Mutating an antibody against biotin carboxyl carrier protein

The target was the biotin carboxyl carrier protein of acetyl-CoA carboxylase, from Gammaproteobacteria.

Target sequence: MDIKKINRLIKLVKKTKITELEISNKDESIRINYLNNKYLTNNLNYNLYNKKNTEYKKEKKTKELTGHKIRSPMVGTFYITPNPTSKPFITIGQKINIGDTLCIIEAMKIMNHIESDKSGIIKSILIKNGQPVEFNEPLIIIE

Starting antibody Fv, with VH and VL each numbered sequentially: VH: QVQLVQSGAEVKKPGASVKVSCKAFGYTFTDLSYHWVRQAPGQGLEWVGWINAYRGIANYAQKFQGRVTMTRDTSISTAYMELSRLRSDDTAVYYCARRTESSFAFGIWGQGTMVTVSS VL: DIQMTQSPSSVSASVGDRVTIACRASESINNRLNWYQQRPGKAPQLLIYAADKLQSGVPSRFSGSGSGTDFTLTINSLQPEDFATYYCQQTKQYPFTFGGGTKLEIK

A model of the two together, with the target as the first chain:
Amino acid sequence: MDIKKINRLIKLVKKTKITELEISNKDESIRINYLNNKYLTNNLNYNLYNKKNTEYKKEKKTKELTGHKIRSPMVGTFYITPNPTSKPFITIGQKINIGDTLCIIEAMKIMNHIESDKSGIIKSILIKNGQPVEFNEPLIIIE
Amino acid sequence: QVQLVQSGAEVKKPGASVKVSCKAFGYTFTDLSYHWVRQAPGQGLEWVGWINAYRGIANYAQKFQGRVTMTRDTSISTAYMELSRLRSDDTAVYYCARRTESSFAFGIWGQGTMVTVSS
Amino acid sequence: DIQMTQSPSSVSASVGDRVTIACRASESINNRLNWYQQRPGKAPQLLIYAADKLQSGVPSRFSGSGSGTDFTLTINSLQPEDFATYYCQQTKQYPFTFGGGTKLEIK
């Protein structure tokens, strides 16, 4: 295992902003994980401008789901799995803690890992894997 | 300001394939998504699918699954849509488009590429 | 798939008139509704996004309204250059779908 080659791979991961790179051969495997926390902690609290368009749409007579809503920090594509062959990050009924990864929002060149800001039980997953989401769109309900 | 320039018109026979290109000009956008929309003569608009040009991952409308392939060449800022096993009802203008920064609305459109499928 | 239904399919009006075009979604799309203008022989151009937000450079005589399933595009004080076909589009979920179009003819 060549340290110079490892350093080049690390630079490649940082340059391309991918979240994970894995290279393996018969004798060894290298896995590099690059987590960009800045995008995961982008503040949802300042985005109050769009509230007027969602709440009164419940003309369907269904009881509104209550609980803590995890919202998208950006326009992008929602993923419930870290890659196409992996198990979902969460399932309905799962107990989760603050800081647990719930989903990914892919936008531009980045994959934003969305972490829970509350402990509790996954009540609902509102978006299907691979579907578009807009700023401040509810993704997941916890309680 | 981003501009999308598409390849020229094509005439094809049934059963053939066509590959339409869409080249992006301009430097102000970081979103590398390309959407494809077609319009048969005298008809409305139909979304074909999209590609994330950075990751190379595409998503197609069910109607086109198995016949459409979307690719890109990031070195020349160009996206491609290839449609195979062409039928006469594939005759249409094919547009590429890109979303705005704030929504999935298509703010930038290519000029369109006429594809004619006839015997 | 979310079906989008536009009405009317065509409308004839005079310069200065107020024209309203309706668009209905088969299920709630919240505010994820866009409006496009397509002049003959041209690519579509974005007019309205997020149901009621005017795209930059679009004249203020255009406005959008609605939420959920029912949406309208309104053109106040119709101008000769407004002769075109208008399409609504939902972007709530893939596949993105368009209304059938409304052809606006100037008397």

All structures and binding effects here were computed rather than measured, and would take experiments to confirm.

The first variant combined VH Arg55 to Ser with VL Tyr94 to Met. The predicted effect on affinity was strongly detrimental. VH Arg55 had formed a salt bridge with target Glu106 and rested against Met111, while VL Tyr94 had lain against target Gln131 and Pro132. The variant could not be placed reliably, and either the lost charge or the lost ring might have mattered. The starting antibody remained the working design.

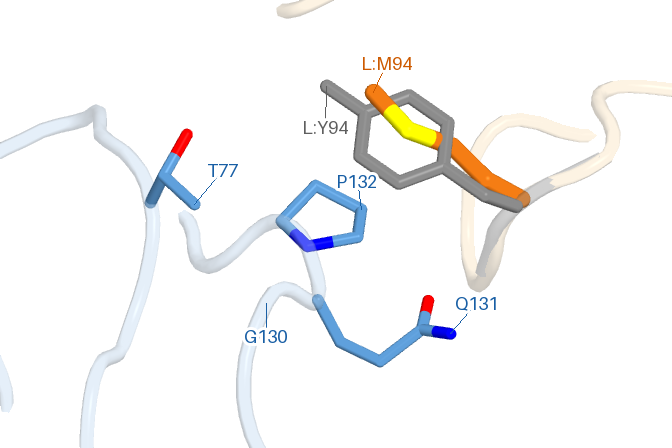
VL Tyr94 to Met, with the old side chain in gray, the new one in orange, and target Thr77, Gly130, Gln131 and Pro132 in blue. Here and below, any dashes link polar atoms that lie close in one sampled model; the text follows the consensus of the predictions, so the two can differ.

Once VH Arg55 to Asn was introduced, the modelled interaction stayed about as strong, and the mutation was not kept. In a shifted pose, a hydrogen bond to target Glu106 replaced the salt bridge. That suggested a neutral donor could serve this carboxylate about as well as a positive charge.

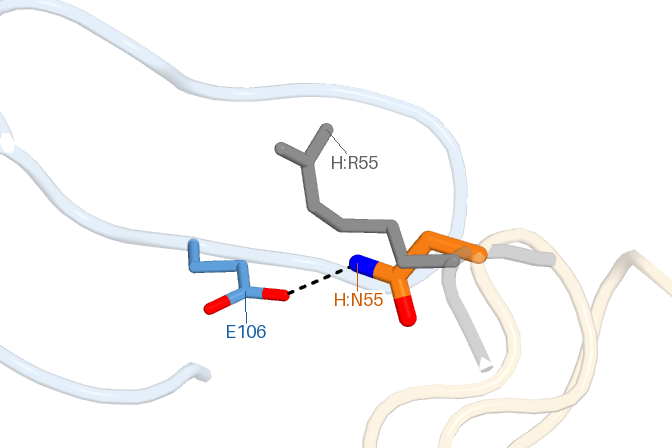
VH Arg55 to Asn beside target Glu106.

I'd call VH Asn59 to Leu with VL Arg32 to Asn a heavy loser for predicted binding. VH Asn59 had made no consistent contact, but VL Arg32 had formed salt bridges with target Glu134 and Glu137. No dependable pose emerged. Removing a positive charge from that acidic patch seemed the likelier cause, though neither mutation was tried alone.

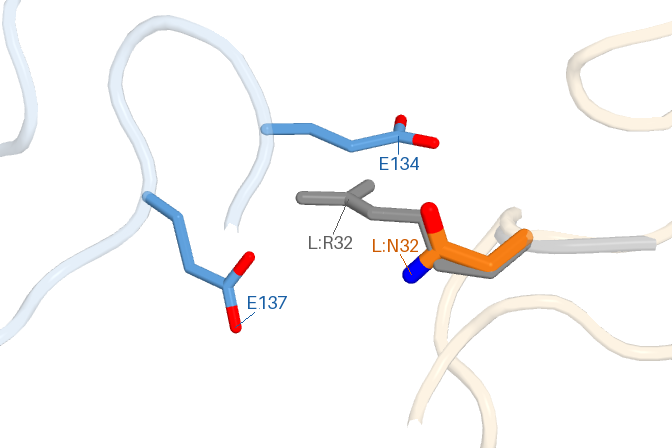
VL Arg32 to Asn with target Glu134 and Glu137.

For VH Tyr54 to Leu with VL Arg32 to His, the expected effect on affinity was detrimental. The tyrosine had leaned on target Lys109, and histidine, shorter than arginine and mostly uncharged, was probably a poor partner for target Glu134 and Glu137. The variant's placement was too uncertain to show new contacts.

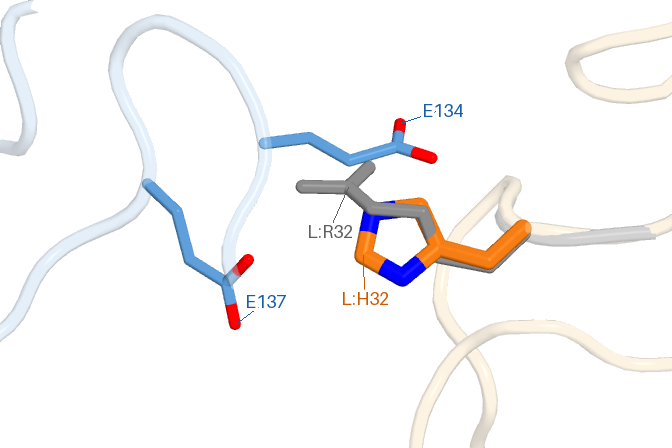
VL Arg32 to His near target Glu134 and Glu137.

With VL Asn30 to Asp in place, computed binding was essentially unaltered, so the working design stayed as it was. The asparagine had touched target Lys57. Despite its complementary charge, the aspartate found no lasting partner as the pose moved, suggesting that this contact contributed little.

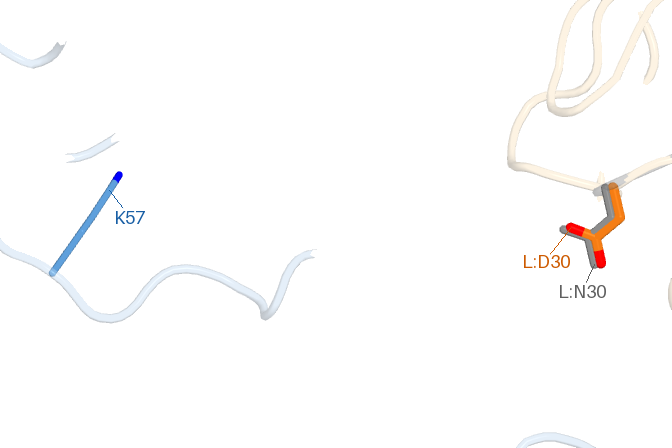
VL Asn30 to Asp with target Lys57.

VH Asn52 to Met with VH Tyr54 to His was a predicted loser for binding. The asparagine had hydrogen-bonded to target Glu106, and the tyrosine had met target Lys109. The pair removed a polar amide and shrank a ring, but with no trustworthy pose, their separate roles were unclear.

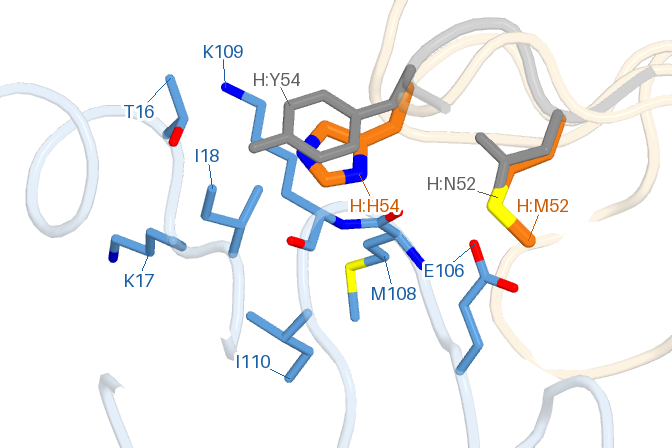
VH Asn52 to Met and VH Tyr54 to His, with target residues including Glu106, Met108 and Lys109.

The computed effect of VH Asn52 to Met alone was detrimental, again without a settled pose. This mutation therefore needed no help from VH position 54 to do harm. Methionine could not replace the hydrogen bond to target Glu106, and its extra length may also have fitted badly.

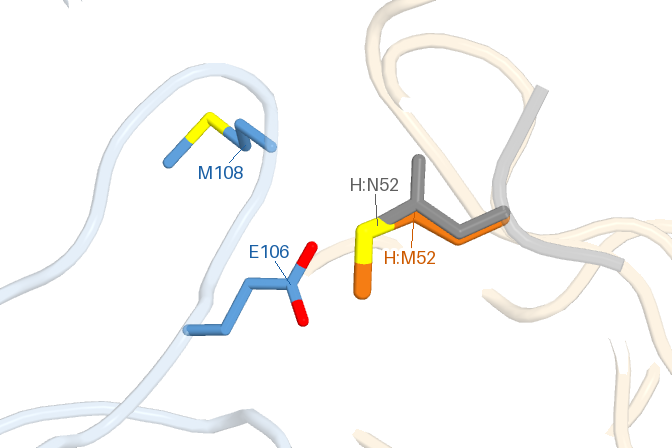
VH Asn52 to Met near target Glu106 and Met108.

Once VH Ser102 to Tyr and VH Ser103 to Gly were introduced, the predicted interaction strengthened, and this variant became the working design. Both serines, in CDR-H3, had grazed target Val75, with VH Ser103 also brushing target Glu134. Their replacements each touched those residues only lightly, so direct contacts did not explain the gain. The pose shifted, perhaps because glycine allowed a different loop shape.

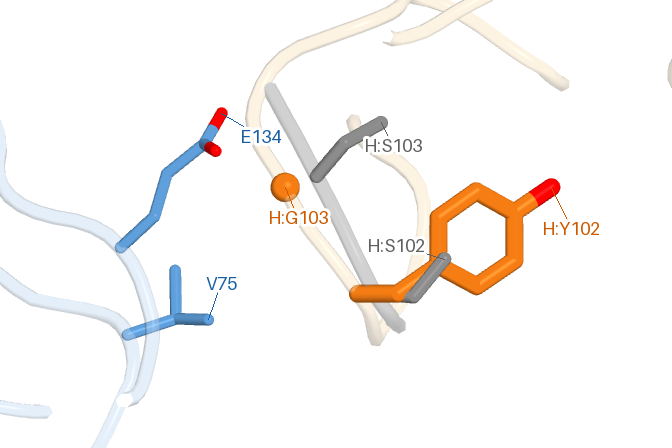
VH Ser102 to Tyr and VH Ser103 to Gly with target Val75 and Glu134.

I'd count VH Glu101 to Lys with VL Arg32 to Leu as a major loss for modelled binding. The glutamate had only skimmed target Val75. The arginine had paired with target Glu134 and Glu137 and, in this working design, hydrogen-bonded to the backbone of target Pro132. A leucine side chain could do none of that, although the charge reversal in VH may also have hurt. No reliable pose was found.

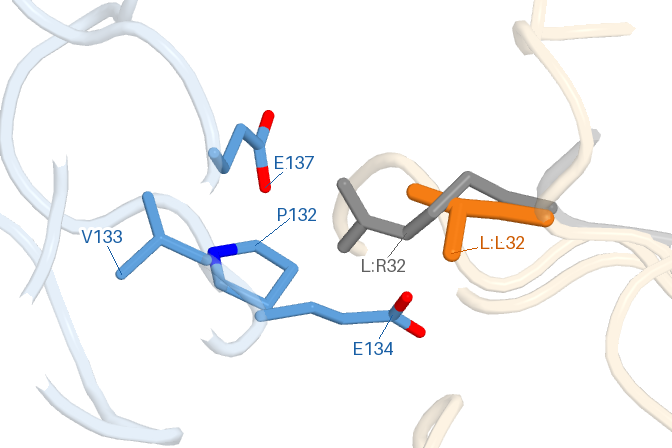
VL Arg32 to Leu with target Pro132, Val133, Glu134 and Glu137.

For VH Phe104 to Trp with VL Tyr94 to Trp, the predicted effect on affinity was beneficial, and both were carried forward. VH Trp104 kept the phenylalanine's packing against target Val75, Gly76, Pro132 and Glu134. It added a hydrogen bond to the backbone of target Val133, while its own backbone bonded to target Glu134.

VL Trp94 retained the backbone hydrogen bond to target Gln131 and the contact with Pro132, and it also packed against Gln131 and bonded to the backbone of target Gly130. As the pose adjusted, VH Asn52 and VH Arg55 gained hydrogen bonds to the backbone of target Met108. Tryptophan's broad ring and NH donor plausibly suited these patches of exposed backbone, but the credit belonged to the pair.

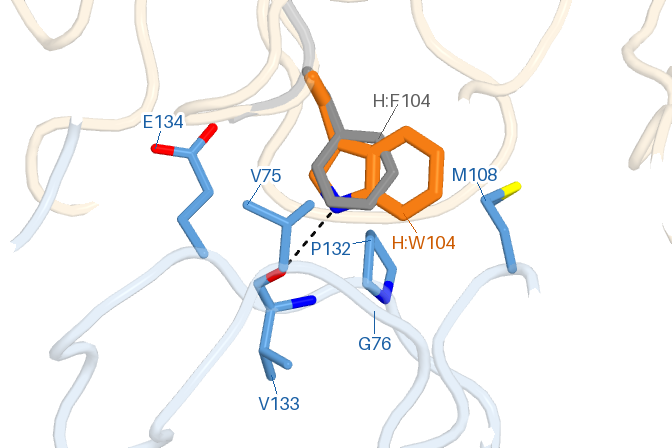
VH Phe104 to Trp with target Val75, Gly76, Met108, Pro132, Val133 and Glu134.

After VH Arg55 to Tyr and VL Trp94 to Tyr went in, the modelled interaction weakened sharply. Tyrosine could not reproduce the arginine's salt bridge with target Glu106, and the VL reversion removed the indole that had bonded to target Gly130. Both losses were plausible causes, but the new pose was too uncertain to interpret.

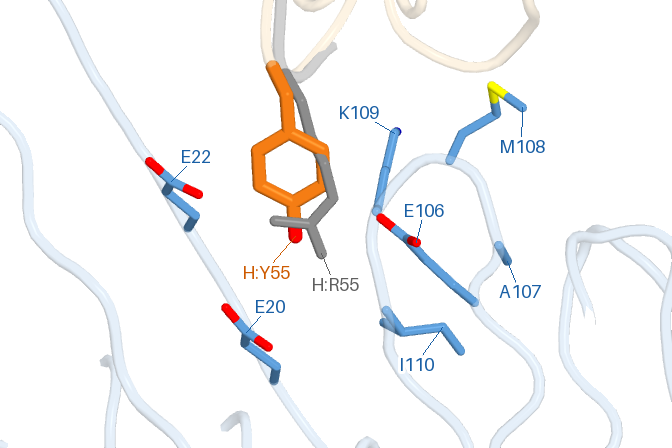
VH Arg55 to Tyr with target residues including Glu106, Met108 and Lys109.

I'd call VH Thr30 to Val with VL Thr91 to Asn neutral for predicted binding, and neither was kept. The valine settled against target Met108, which the threonine had only brushed, while VL position 91 stayed at the fringe of target Pro132 and Glu134. In the shifted pose, VL Arg32 gained a hydrogen bond to the backbone of target Pro132, but VH Asn52 and VH Arg55 lost theirs to target Met108. The gains and losses may have cancelled.

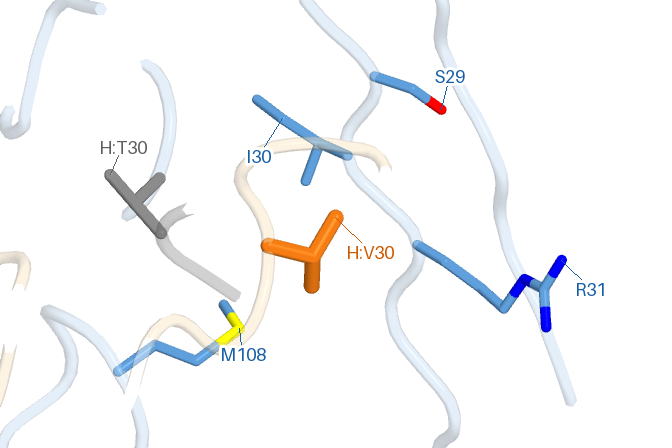
VH Thr30 to Val with target Ser29, Ile30, Arg31 and Met108.

The expected effect of VH Ser33 to Arg with VL Arg32 to Tyr was severely detrimental to affinity, and no clear pose emerged. The serine had scarcely reached target Met108, where a bulky arginine might have crowded the interface. The tyrosine, meanwhile, offered no positive charge to target Glu134 and Glu137.

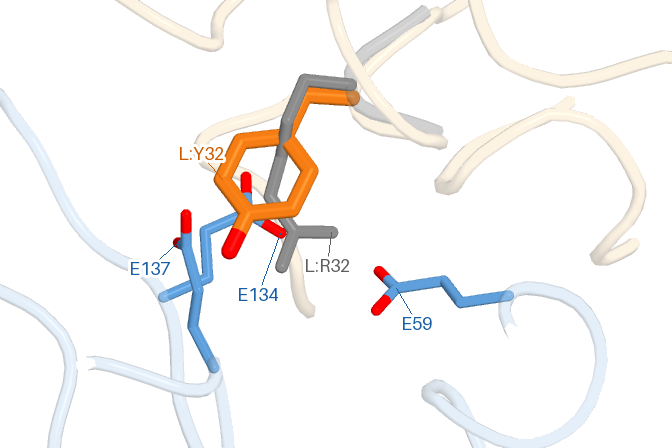
VL Arg32 to Tyr with target Glu59, Glu134 and Glu137.

Once VH Asn52 to Met and VL Trp94 to Tyr were introduced, computed binding weakened greatly. Where the asparagine had packed against target Met108 and bonded to its backbone, methionine made only glancing contact. The tyrosine lost the tryptophan's hydrogen bond to target Gly130 and its packing against Gln131. The damage appeared to spread as the pose moved, with VH Arg55 losing its bond to target Met108 and VH Trp104 its hold on target Glu134.

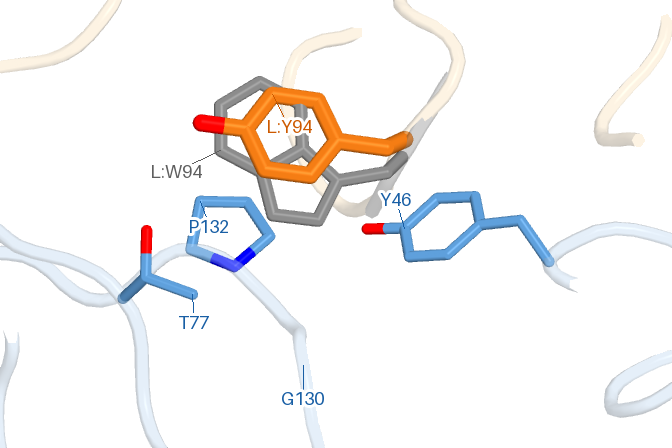
VL Trp94 to Tyr with target Tyr46, Thr77, Gly130 and Pro132.

VH Trp104 to Asn was a loser for predicted binding by a wide margin. The pose shifted, and only this residue's backbone hydrogen bond to target Glu134 survived. Packing against target Val75, Gly76, Pro132 and Glu134 disappeared, along with the bond to Val133. A small polar side chain apparently could not stand in for the large ring.

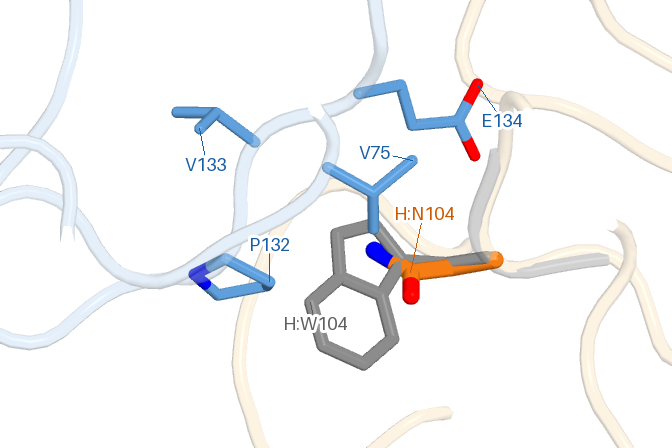
VH Trp104 to Asn with target Val75, Pro132, Val133 and Glu134.

For VH Ala53 to Val, the computed effect on affinity was beneficial, and the mutation joined the working design. Alanine had made no regular contact, and valine just reached target Met108 in a shifted pose. So light a touch hardly explained the gain, though the branched side chain may have helped position its CDR-H2 neighbours.

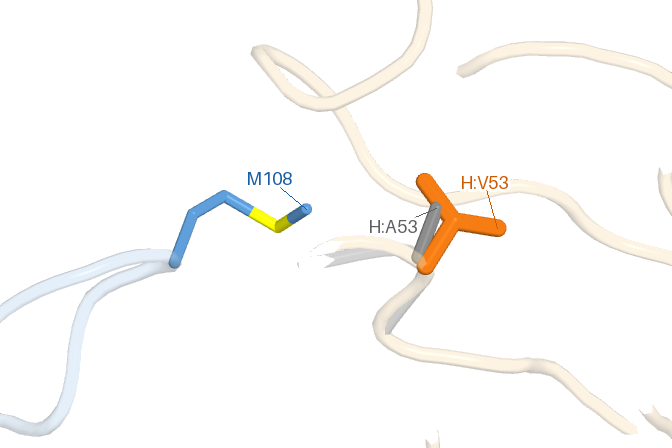
VH Ala53 to Val beside target Met108.

With VH Arg55 to Tyr and VH Tyr102 to Phe, the predicted interaction became far weaker. VH Tyr55 lay against target Glu106 without the arginine's salt bridge or its hydrogen bonds to the backbone of target Met108 and Lys109. The pose changed, VH Asn52 let go of target Met108, and VH Asp31 lost a salt bridge with target Lys109. VH position 102 touched the target only faintly before and after, making the lost arginine the likelier cause.

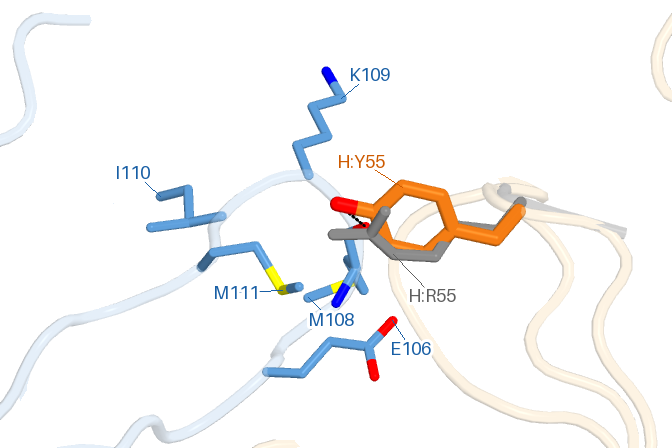
VH Arg55 to Tyr with target Glu106, Met108, Lys109, Ile110 and Met111.

The best design overall carried VH Ala53 to Val, Ser102 to Tyr, Ser103 to Gly and Phe104 to Trp, plus VL Tyr94 to Trp. It was predicted to bind far better than the start, with moderate confidence in its modelled interface.

Best design: VH: QVQLVQSGAEVKKPGASVKVSCKAFGYTFTDLSYHWVRQAPGQGLEWVGWINVYRGIANYAQKFQGRVTMTRDTSISTAYMELSRLRSDDTAVYYCARRTEYGWAFGIWGQGTMVTVSS VL: DIQMTQSPSSVSASVGDRVTIACRASESINNRLNWYQQRPGKAPQLLIYAADKLQSGVPSRFSGSGSGTDFTLTINSLQPEDFATYYCQQTKQWPFTFGGGTKLEIK

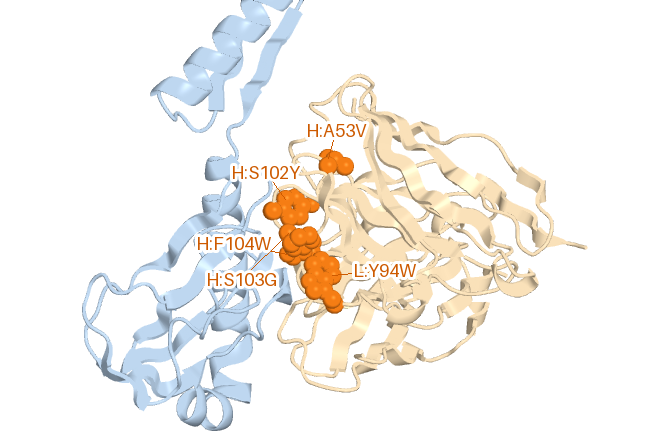
The whole final complex, with the target in pale blue, the antibody in pale orange and side chains that differ from the start as orange spheres.

For this target, the predictions favored large aromatic side chains that could also donate hydrogen bonds. VH Trp104 covered target Val75, Gly76 and Pro132 and bonded to the Val133 backbone, while VL Trp94 engaged target Gly130 through Pro132. VL Phe96 and VH Arg99 added packing against target Pro132 and Val75, respectively.

They also favored complementary charges and polar groups: VL Arg32 at target Glu134 and Glu137, VH Asp31 at target Lys109, VH Asn52 at the backbone of target Met108, and VH Arg55 at target Glu106, where asparagine was tolerated in the starting design. VH Val53 and the VH Tyr102 and Gly103 pair helped with little direct contact, possibly through loop shape.

The mutations most clearly worth avoiding were VH Trp104 to Asn and VH Asn52 to Met, each predicted to weaken binding alone. The predictions also argued against replacing VL Arg32 or VH Tyr54, putting serine or tyrosine at VH position 55, and giving up VL Trp94, though that evidence came only from paired mutations.